Side-chain recognition between a minibinder and a Streptomyces CAP domain

The target was a CAP domain-containing protein from Streptomyces, and the sequence used may represent one domain of it. Its site consisted of an exposed strand edge flanked by helices and loops.

Target sequence: MMYVLALLLLCAPSARAEPRDPGPPPYPVAAGDPQDDMADEINQRRTEAGCPRIRLRHSLNRAAQGHSADMARHERLTHRGHDGSRPADRMRAAGYRPASSGEVLVVGPTTAGAAVERWMDSPPHRAIILACRYTHAGVGVAAGDNGPWWAVDLAAPQ

Starting minibinder, 65 residues: MKGVIMSASVEVYDPDDGDTILIDVDIRKSDGKPVYDVNVEIEDKDPEKVKEKIETVKELLKLLF

This is the structural model for those sequences.
Amino acid sequence: MMYVLALLLLCAPSARAEPRDPGPPPYPVAAGDPQDDMADEINQRRTEAGCPRIRLRHSLNRAAQGHSADMARHERLTHRGHDGSRPADRMRAAGYRPASSGEVLVVGPTTAGAAVERWMDSPPHRAIILACRYTHAGVGVAAGDNGPWWAVDLAAPQ
Amino acid sequence: MKGVIMSASVEVYDPDDGDTILIDVDIRKSDGKPVYDVNVEIEDKDPEKVKEKIETVKELLKLLF
């Protein structure tokens, strides 16, 4: 209803303090730190649009990394996990309770920047990336045939 | 769906019953152009709440496109 639009109108960052995440977990794609690179790329676009920066959470990284690996293993780009889970089910199973969330997926781009460029060229993906209500994110990337397989979860906490 | 190269999903929770609205948008290419496959899932036991969620889906789709 007004959930995504209302989020865009709230420009102010949350004042709630979050515990500092200890950093991203190991990822299956070698070279660099693709979770941090992805967060930086997304945050560049969010800052330009007047939205708060998202902060990575270990729980969301686990959820997103698990899903990217699932997609790579089964060679299907889909929001449903092999176990039938939806994105928010995976977030909750990892210990994060969203009030609202979005997930963006892509297969093929070899860098976070290339993935974000493709998402920003797509209206529904751009709307999720630029939803100002989201304050947390998790990133997964997995190697595999036709890969890499990228998953980003963006969420607002309960 | 085969040929999907990007997908976007939005989930929103109803604070009263915890059930969700889910919108998935899959993108595949056909003849060099994007084709959008939109899937909507609404789950509620109460038909009156389904009607309310349909209106929410309409608003969310306007924001996504």

The binder's first strand paired with the target's strand from S101 to V107, while its other strands and its helix met the surface on either side. Each trial placed one or two replacements in the current lead, the best design up to that point. All structures and outcomes were computed predictions, with no binding measurements behind them.

Trial 1 made I27->E in the binder's second strand, where isoleucine had rested against target H125. The mutant was classified as strongly affinity-enhancing in the prediction and became the current lead. Glutamate formed a hydrogen bond with target S122, and binder M6 gained contact with target W119. A hydrogen-bond acceptor probably suited this polar spot better than a hydrocarbon did.

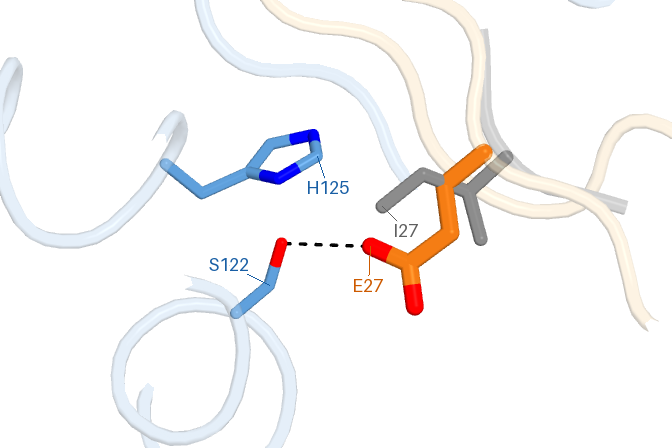
I27->E beside target S122 and H125, with the old side chain in gray, the new one in orange and target residues in blue. In every panel, a dashed line is a polar contact in that particular model; only those that persist from model to model count as bonds in the text.

Trial 2 combined V4->I/E43->K. The valine, in a loop, had grazed target L77, and the third-strand glutamate had no lasting target contact. With both in place, the modelled binder appeared to match the current lead, which was kept. Isoleucine only brushed target L77 and V107, and lysine found no partner, suggesting that both positions were peripheral.

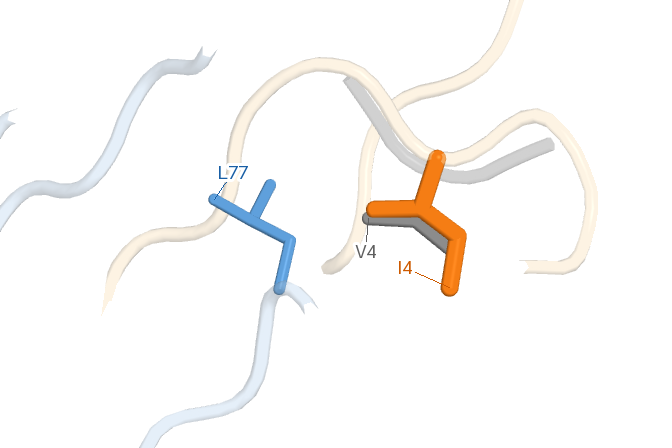
V4->I near target L77.

Trial 3 introduced V10->Y/E27->N, changing a first-strand valine that lay against target I128 and the glutamate bonded to target S122. The pair seemed highly unfavorable to predicted binding. Tyrosine made only glancing contacts with target S101, G102, I128 and Y134, and asparagine lost the hydrogen bond. Poor fit of the ring, the shorter reach of asparagine, or both could have been responsible.

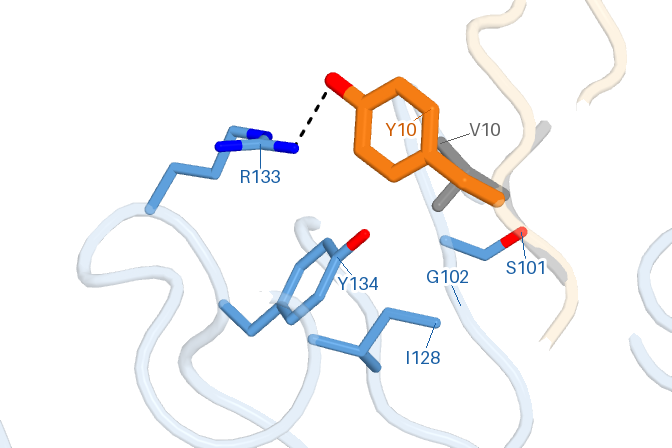
V10->Y among target S101, G102, I128, R133 and Y134.

Trial 4 tested D19->G/L63->E. The second-strand aspartate had no regular target partner, and the leucine, in the binder's helix, had skimmed target A127. Against the current lead, computed binding was stronger, and both replacements were carried forward. Glutamate formed a salt bridge with target R133, binder L64 settled against target I128, and glycine stayed out of contact. The charge pair was the likelier cause, although an effect of glycine on the fold could not be excluded.

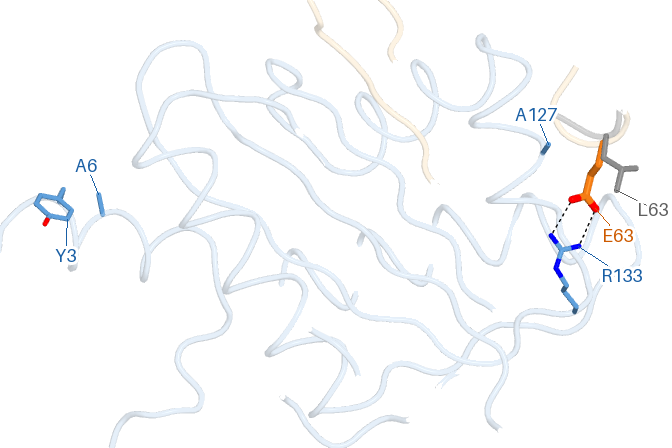
L63->E with target A127 and R133, along with target Y3 and A6.

Trial 5 made I5->V/E41->R. The isoleucine had paired through its backbone with target V107, and the third-strand glutamate had formed a salt bridge with target R80. The variant was predicted to bind about as strongly as the current lead and was not adopted. Valine kept the pairing and packed against V107, while arginine brought a like charge near R80. New bonds from binder S9 and D24 to target R86 may have offset that repulsion.

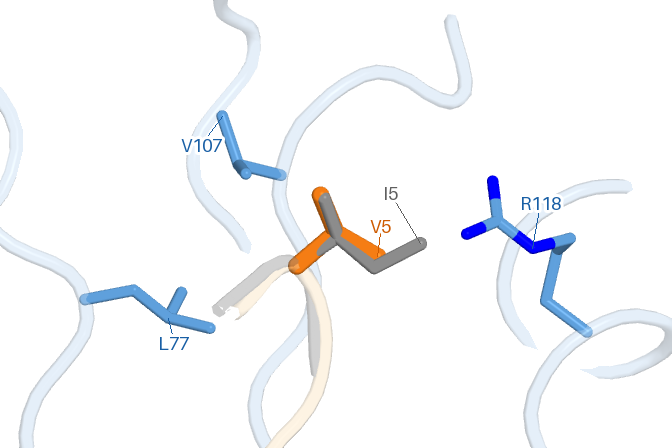
I5->V beside target L77, V107 and R118.

Trial 6 placed M6->W/V12->T in the first strand. Methionine had nestled among target V106, R118, W119 and H125, whereas valine had lightly touched target A99 and S100. Binding was expected to fall far below that of the current lead. Tryptophan retained V106 and H125 but lost R118 and W119, and threonine packed against S100. A rigid indole may have fitted poorly where a flexible chain had lain, though its effect was not isolated.

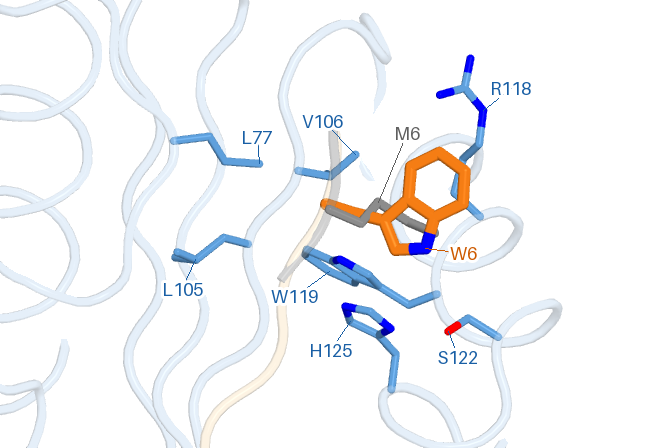
M6->W amid target V106, R118, W119 and H125.

Trial 7 combined I5->T/L22->Y, at the residue paired with target V107 and at a second-strand leucine lying on target R86. The prediction classed this mutant as affinity-enhancing, and it became the current lead. Threonine preserved the backbone pairing, packed against V107 and hydrogen-bonded to target R118. Tyrosine stayed on R86, which binder E11 now also touched, and binder S9 gained a hydrogen bond to target H79. Either the threonine hydroxyl or an aromatic face against arginine could have helped.

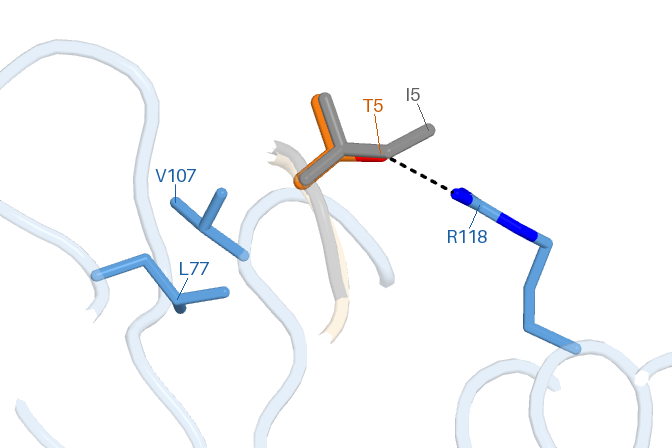
I5->T beside target L77, V107 and R118.

Trial 8 introduced Y22->P/L64->K, replacing the tyrosine on target R86 and a helix leucine that covered target P124 and I128. With these in place, the binder appeared in the model to fall well short of the current lead. Proline still met R86, but lysine merely grazed target A127. Proline lacks the amide hydrogen used in strand pairing, and lysine gave up a hydrophobic contact, so either could have been costly.

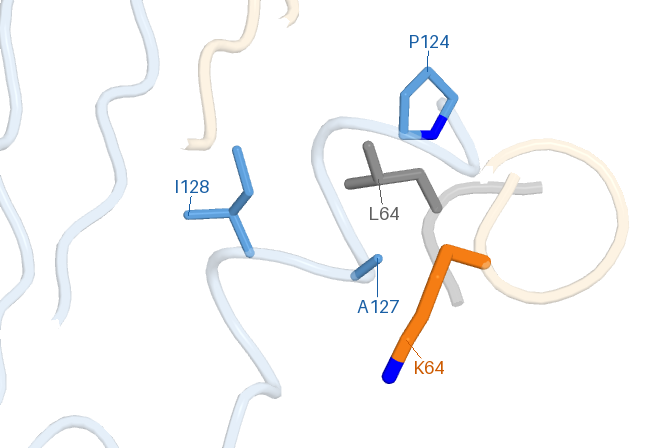
L64->K near target P124, A127 and I128.

Trial 9 tested S7->Y/Y13->S in the first strand. Serine had hydrogen-bonded to target H79, and tyrosine had leaned on target Q158 while pairing with the backbone of target A99. In the current lead, the combination seemed very damaging to computed binding. The new tyrosine touched target L77, T78, H79 and L105 but lost the H79 hydrogen bond, and the new serine lost Q158. Strand pairing survived at both positions, which suggested that the broader packing did not repay the lost side-chain contacts.

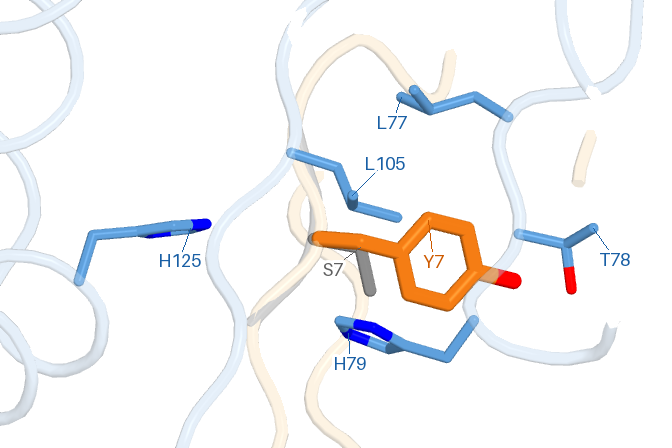
S7->Y among target L77, T78, H79, L105 and H125.

Trial 10 made the adjacent replacements S9->T/V10->Y, where serine had hydrogen-bonded to target H79 and valine had contacted target I128. Compared with the current lead, predicted binding was much weaker. Threonine packed against target H79 and E103 but no longer hydrogen-bonded to the histidine. Tyrosine kept I128 and bonded to target R133, while binder A8 and E11 lost contacts. The added bulk may have shifted the strand.

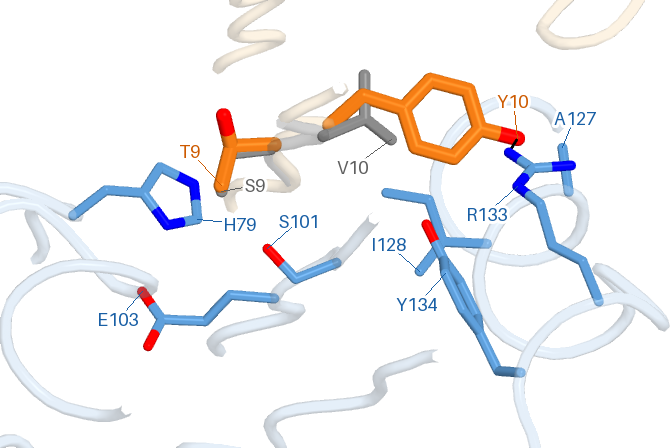
S9->T/V10->Y with target H79, E103, I128 and R133.

Trial 11 made the single reversion T5->I, removing the threonine that packed against target V107 and bonded to target R118. By prediction, the variant probably bound as strongly as the current lead, which retained threonine. Isoleucine kept only the backbone pairing with V107. The R118 bond therefore seemed dispensable, pointing to L22->Y as the main source of the gain in trial 7.

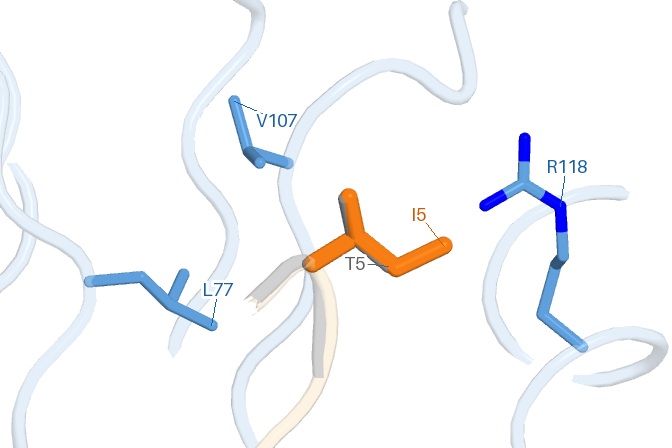
T5->I beside target L77, V107 and R118.

Trial 12 combined E11->R/Y22->F. The first-strand glutamate had touched target R86 and A88 and hydrogen-bonded to the A88 backbone, and tyrosine had lain on R86. Binding was expected to decrease relative to the current lead. Phenylalanine stayed on R86, but arginine lost both that contact and the A88 bond, and binder E41 parted from target R80. A positive charge probably suited this arginine-rich patch poorly, though loss of the tyrosine hydroxyl may have contributed.

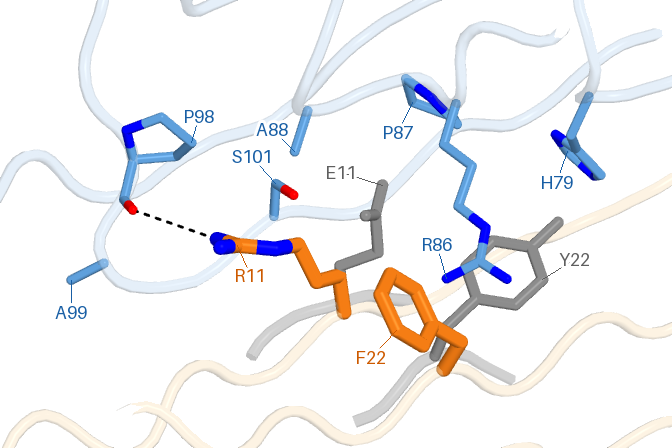
E11->R/Y22->F with target H79, R86, P87, A88 and S101.

Trial 13 introduced V12->Q/Y22->I, at the valine that skimmed target A99 and S100 and the tyrosine on target R86. The computed classification was affinity-neutral, and the current lead stood. Each new residue kept its predecessor's partners, and binder E11 formed a salt bridge with R86. An aromatic ring at binder position 22 thus seemed not to be essential, perhaps because neighboring contacts could adjust.

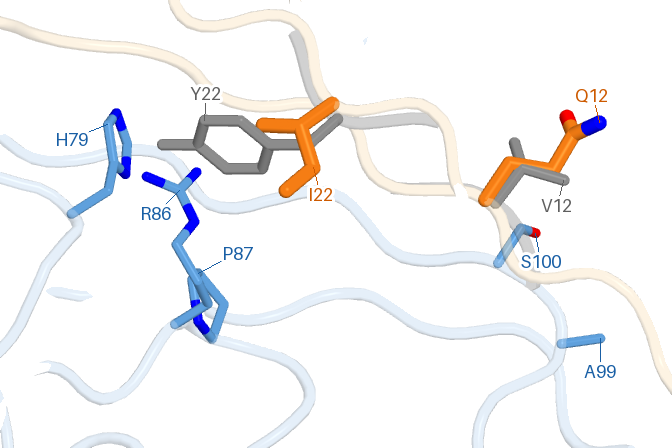
V12->Q/Y22->I with target R86, P87, A99 and S100.

Trial 14 tested V10->Y/E41->D. Valine had rested on target I128, and glutamate had bridged target R80 and R86. With this pair in place, the binder was predicted to underperform the current lead by a wide margin. Tyrosine left I128 for a hydrogen bond to target R133 and contact with target Y134, while the shorter aspartate held only R86. Every variant with tyrosine here had fared badly, suggesting limited room, although it was never tried alone.

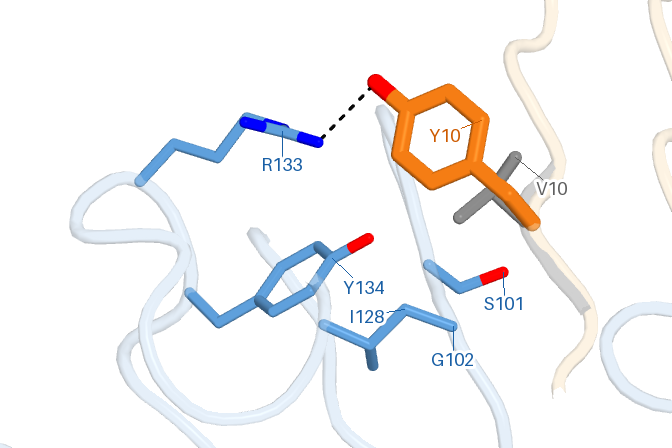
V10->Y among target S101, G102, I128, R133 and Y134.

Trial 15 made T5->S/M6->W. Threonine had engaged target V107 and R118, and methionine had lain among target V106, R118, W119 and H125. These replacements seemed strongly unfavorable to modelled binding. Serine kept only the backbone pairing, and tryptophan again failed to contact W119. Since the same threonine contacts had been lost harmlessly in trial 11, tryptophan was the more likely cause.

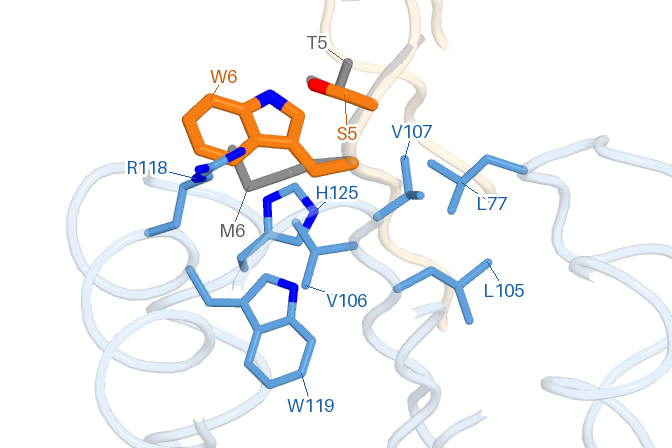
T5->S/M6->W with target V106, V107, R118, W119 and H125.

Trial 16 combined S9->D/L64->F, changing the serine bonded to target H79 and the leucine on target P124 and I128. Set against the current lead, computed binding was far weaker. Aspartate touched target P87 but lost the side-chain bond to H79, while phenylalanine kept the leucine's partners and added target A127. A carboxylate near target E103 may have been repelled, or the larger ring may have displaced binder A8, which lost contact with P124.

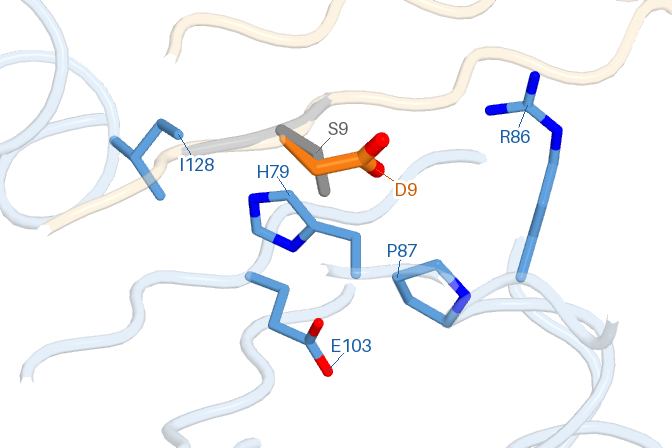
S9->D among target H79, R86, P87 and E103.

Trial 17 introduced E11->Q/L64->V. Glutamate had engaged target R86 and A88, and leucine had spanned target P124 and I128. The variant was predicted to bind much less strongly than the current lead. Glutamine exchanged those side-chain partners for target P87 and a hydrogen bond to target S101, and valine reached only P124. The missing charge and the shorter hydrophobic side chain were both plausible causes.

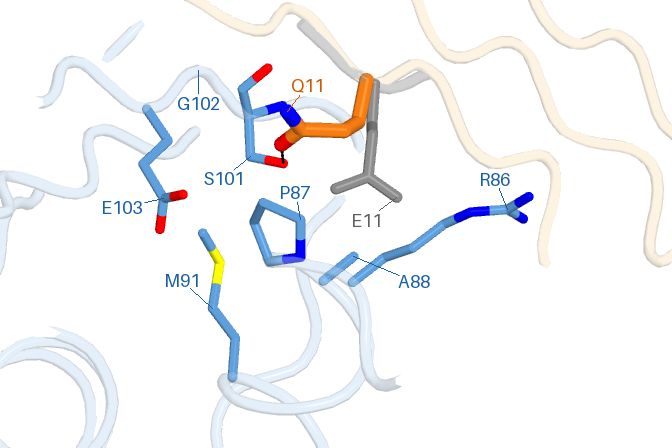
E11->Q among target R86, P87, A88 and S101.

Trial 18 made V12->L alone, where valine had brushed target A99 and S100. Binding was expected to stay level with the current lead, so valine remained. Leucine made the same faint contacts, suggesting that extra hydrocarbon found little to cover there.

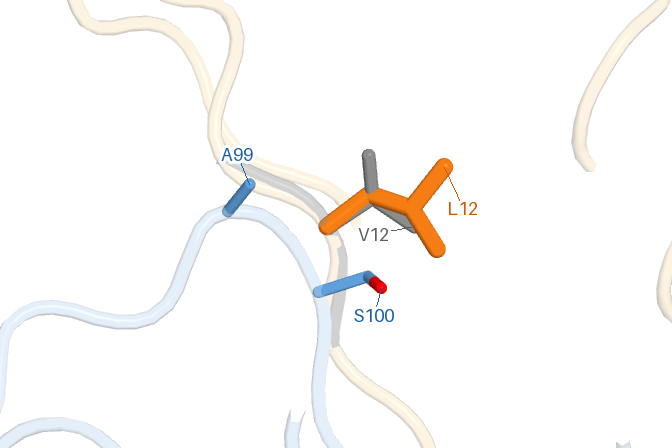
V12->L beside target A99 and S100.

The best design overall was that of trial 7, which carried I5->T/D19->G/L22->Y/I27->E/L63->E. It was predicted to bind far better than the starting design, and its interface was modelled with confidence.

Final sequence: MKGVTMSASVEVYDPDDGGTIYIDVDERKSDGKPVYDVNVEIEDKDPEKVKEKIETVKELLKELF

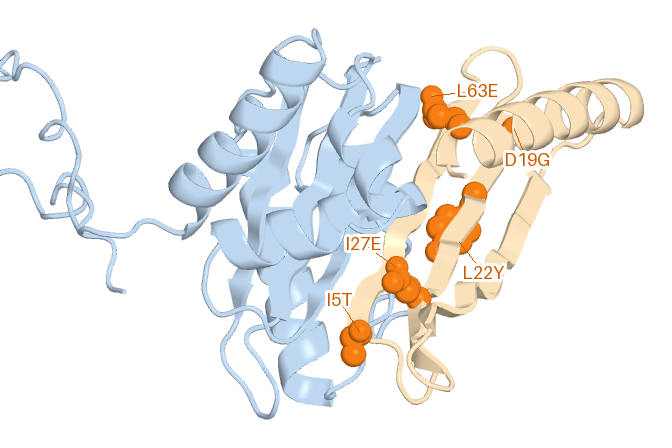
The final complex, with the target in pale blue, the binder in pale orange and side chains that differ from the start as orange spheres.

The predictions favored a binder strand paired along target A99 to V107, with side chains of modest size at its center. These were a flexible methionine at binder position 6 against target W119 and its neighbors, serines at 7 and 9 bonded to target H79, and a compact valine at 10 on target I128. Leucine at binder position 64 covered the hydrophobic patch of target P124 and I128.

Around this center, the predictions favored glutamates at binder position 27 for target S122, at 63 for target R133, and at 11 for target R86 and the A88 backbone. Binder E41 paired with target R80 and R86, although one variant tolerated a charge reversal there. Tyrosine at binder position 22 seemed preferable to leucine against target R86, with isoleucine also accommodated, and binder positions 4, 5, 12 and 43 allowed some variation.

The predictions argued against tryptophan at binder position 6, tyrosine at 7 or 10, proline at 22, and the replacements tried for binder S9, E11, Y13 and L64. Each of these came paired with another replacement, so the warnings were firmest for tryptophan at 6 and tyrosine at 10, which fared poorly with different partners.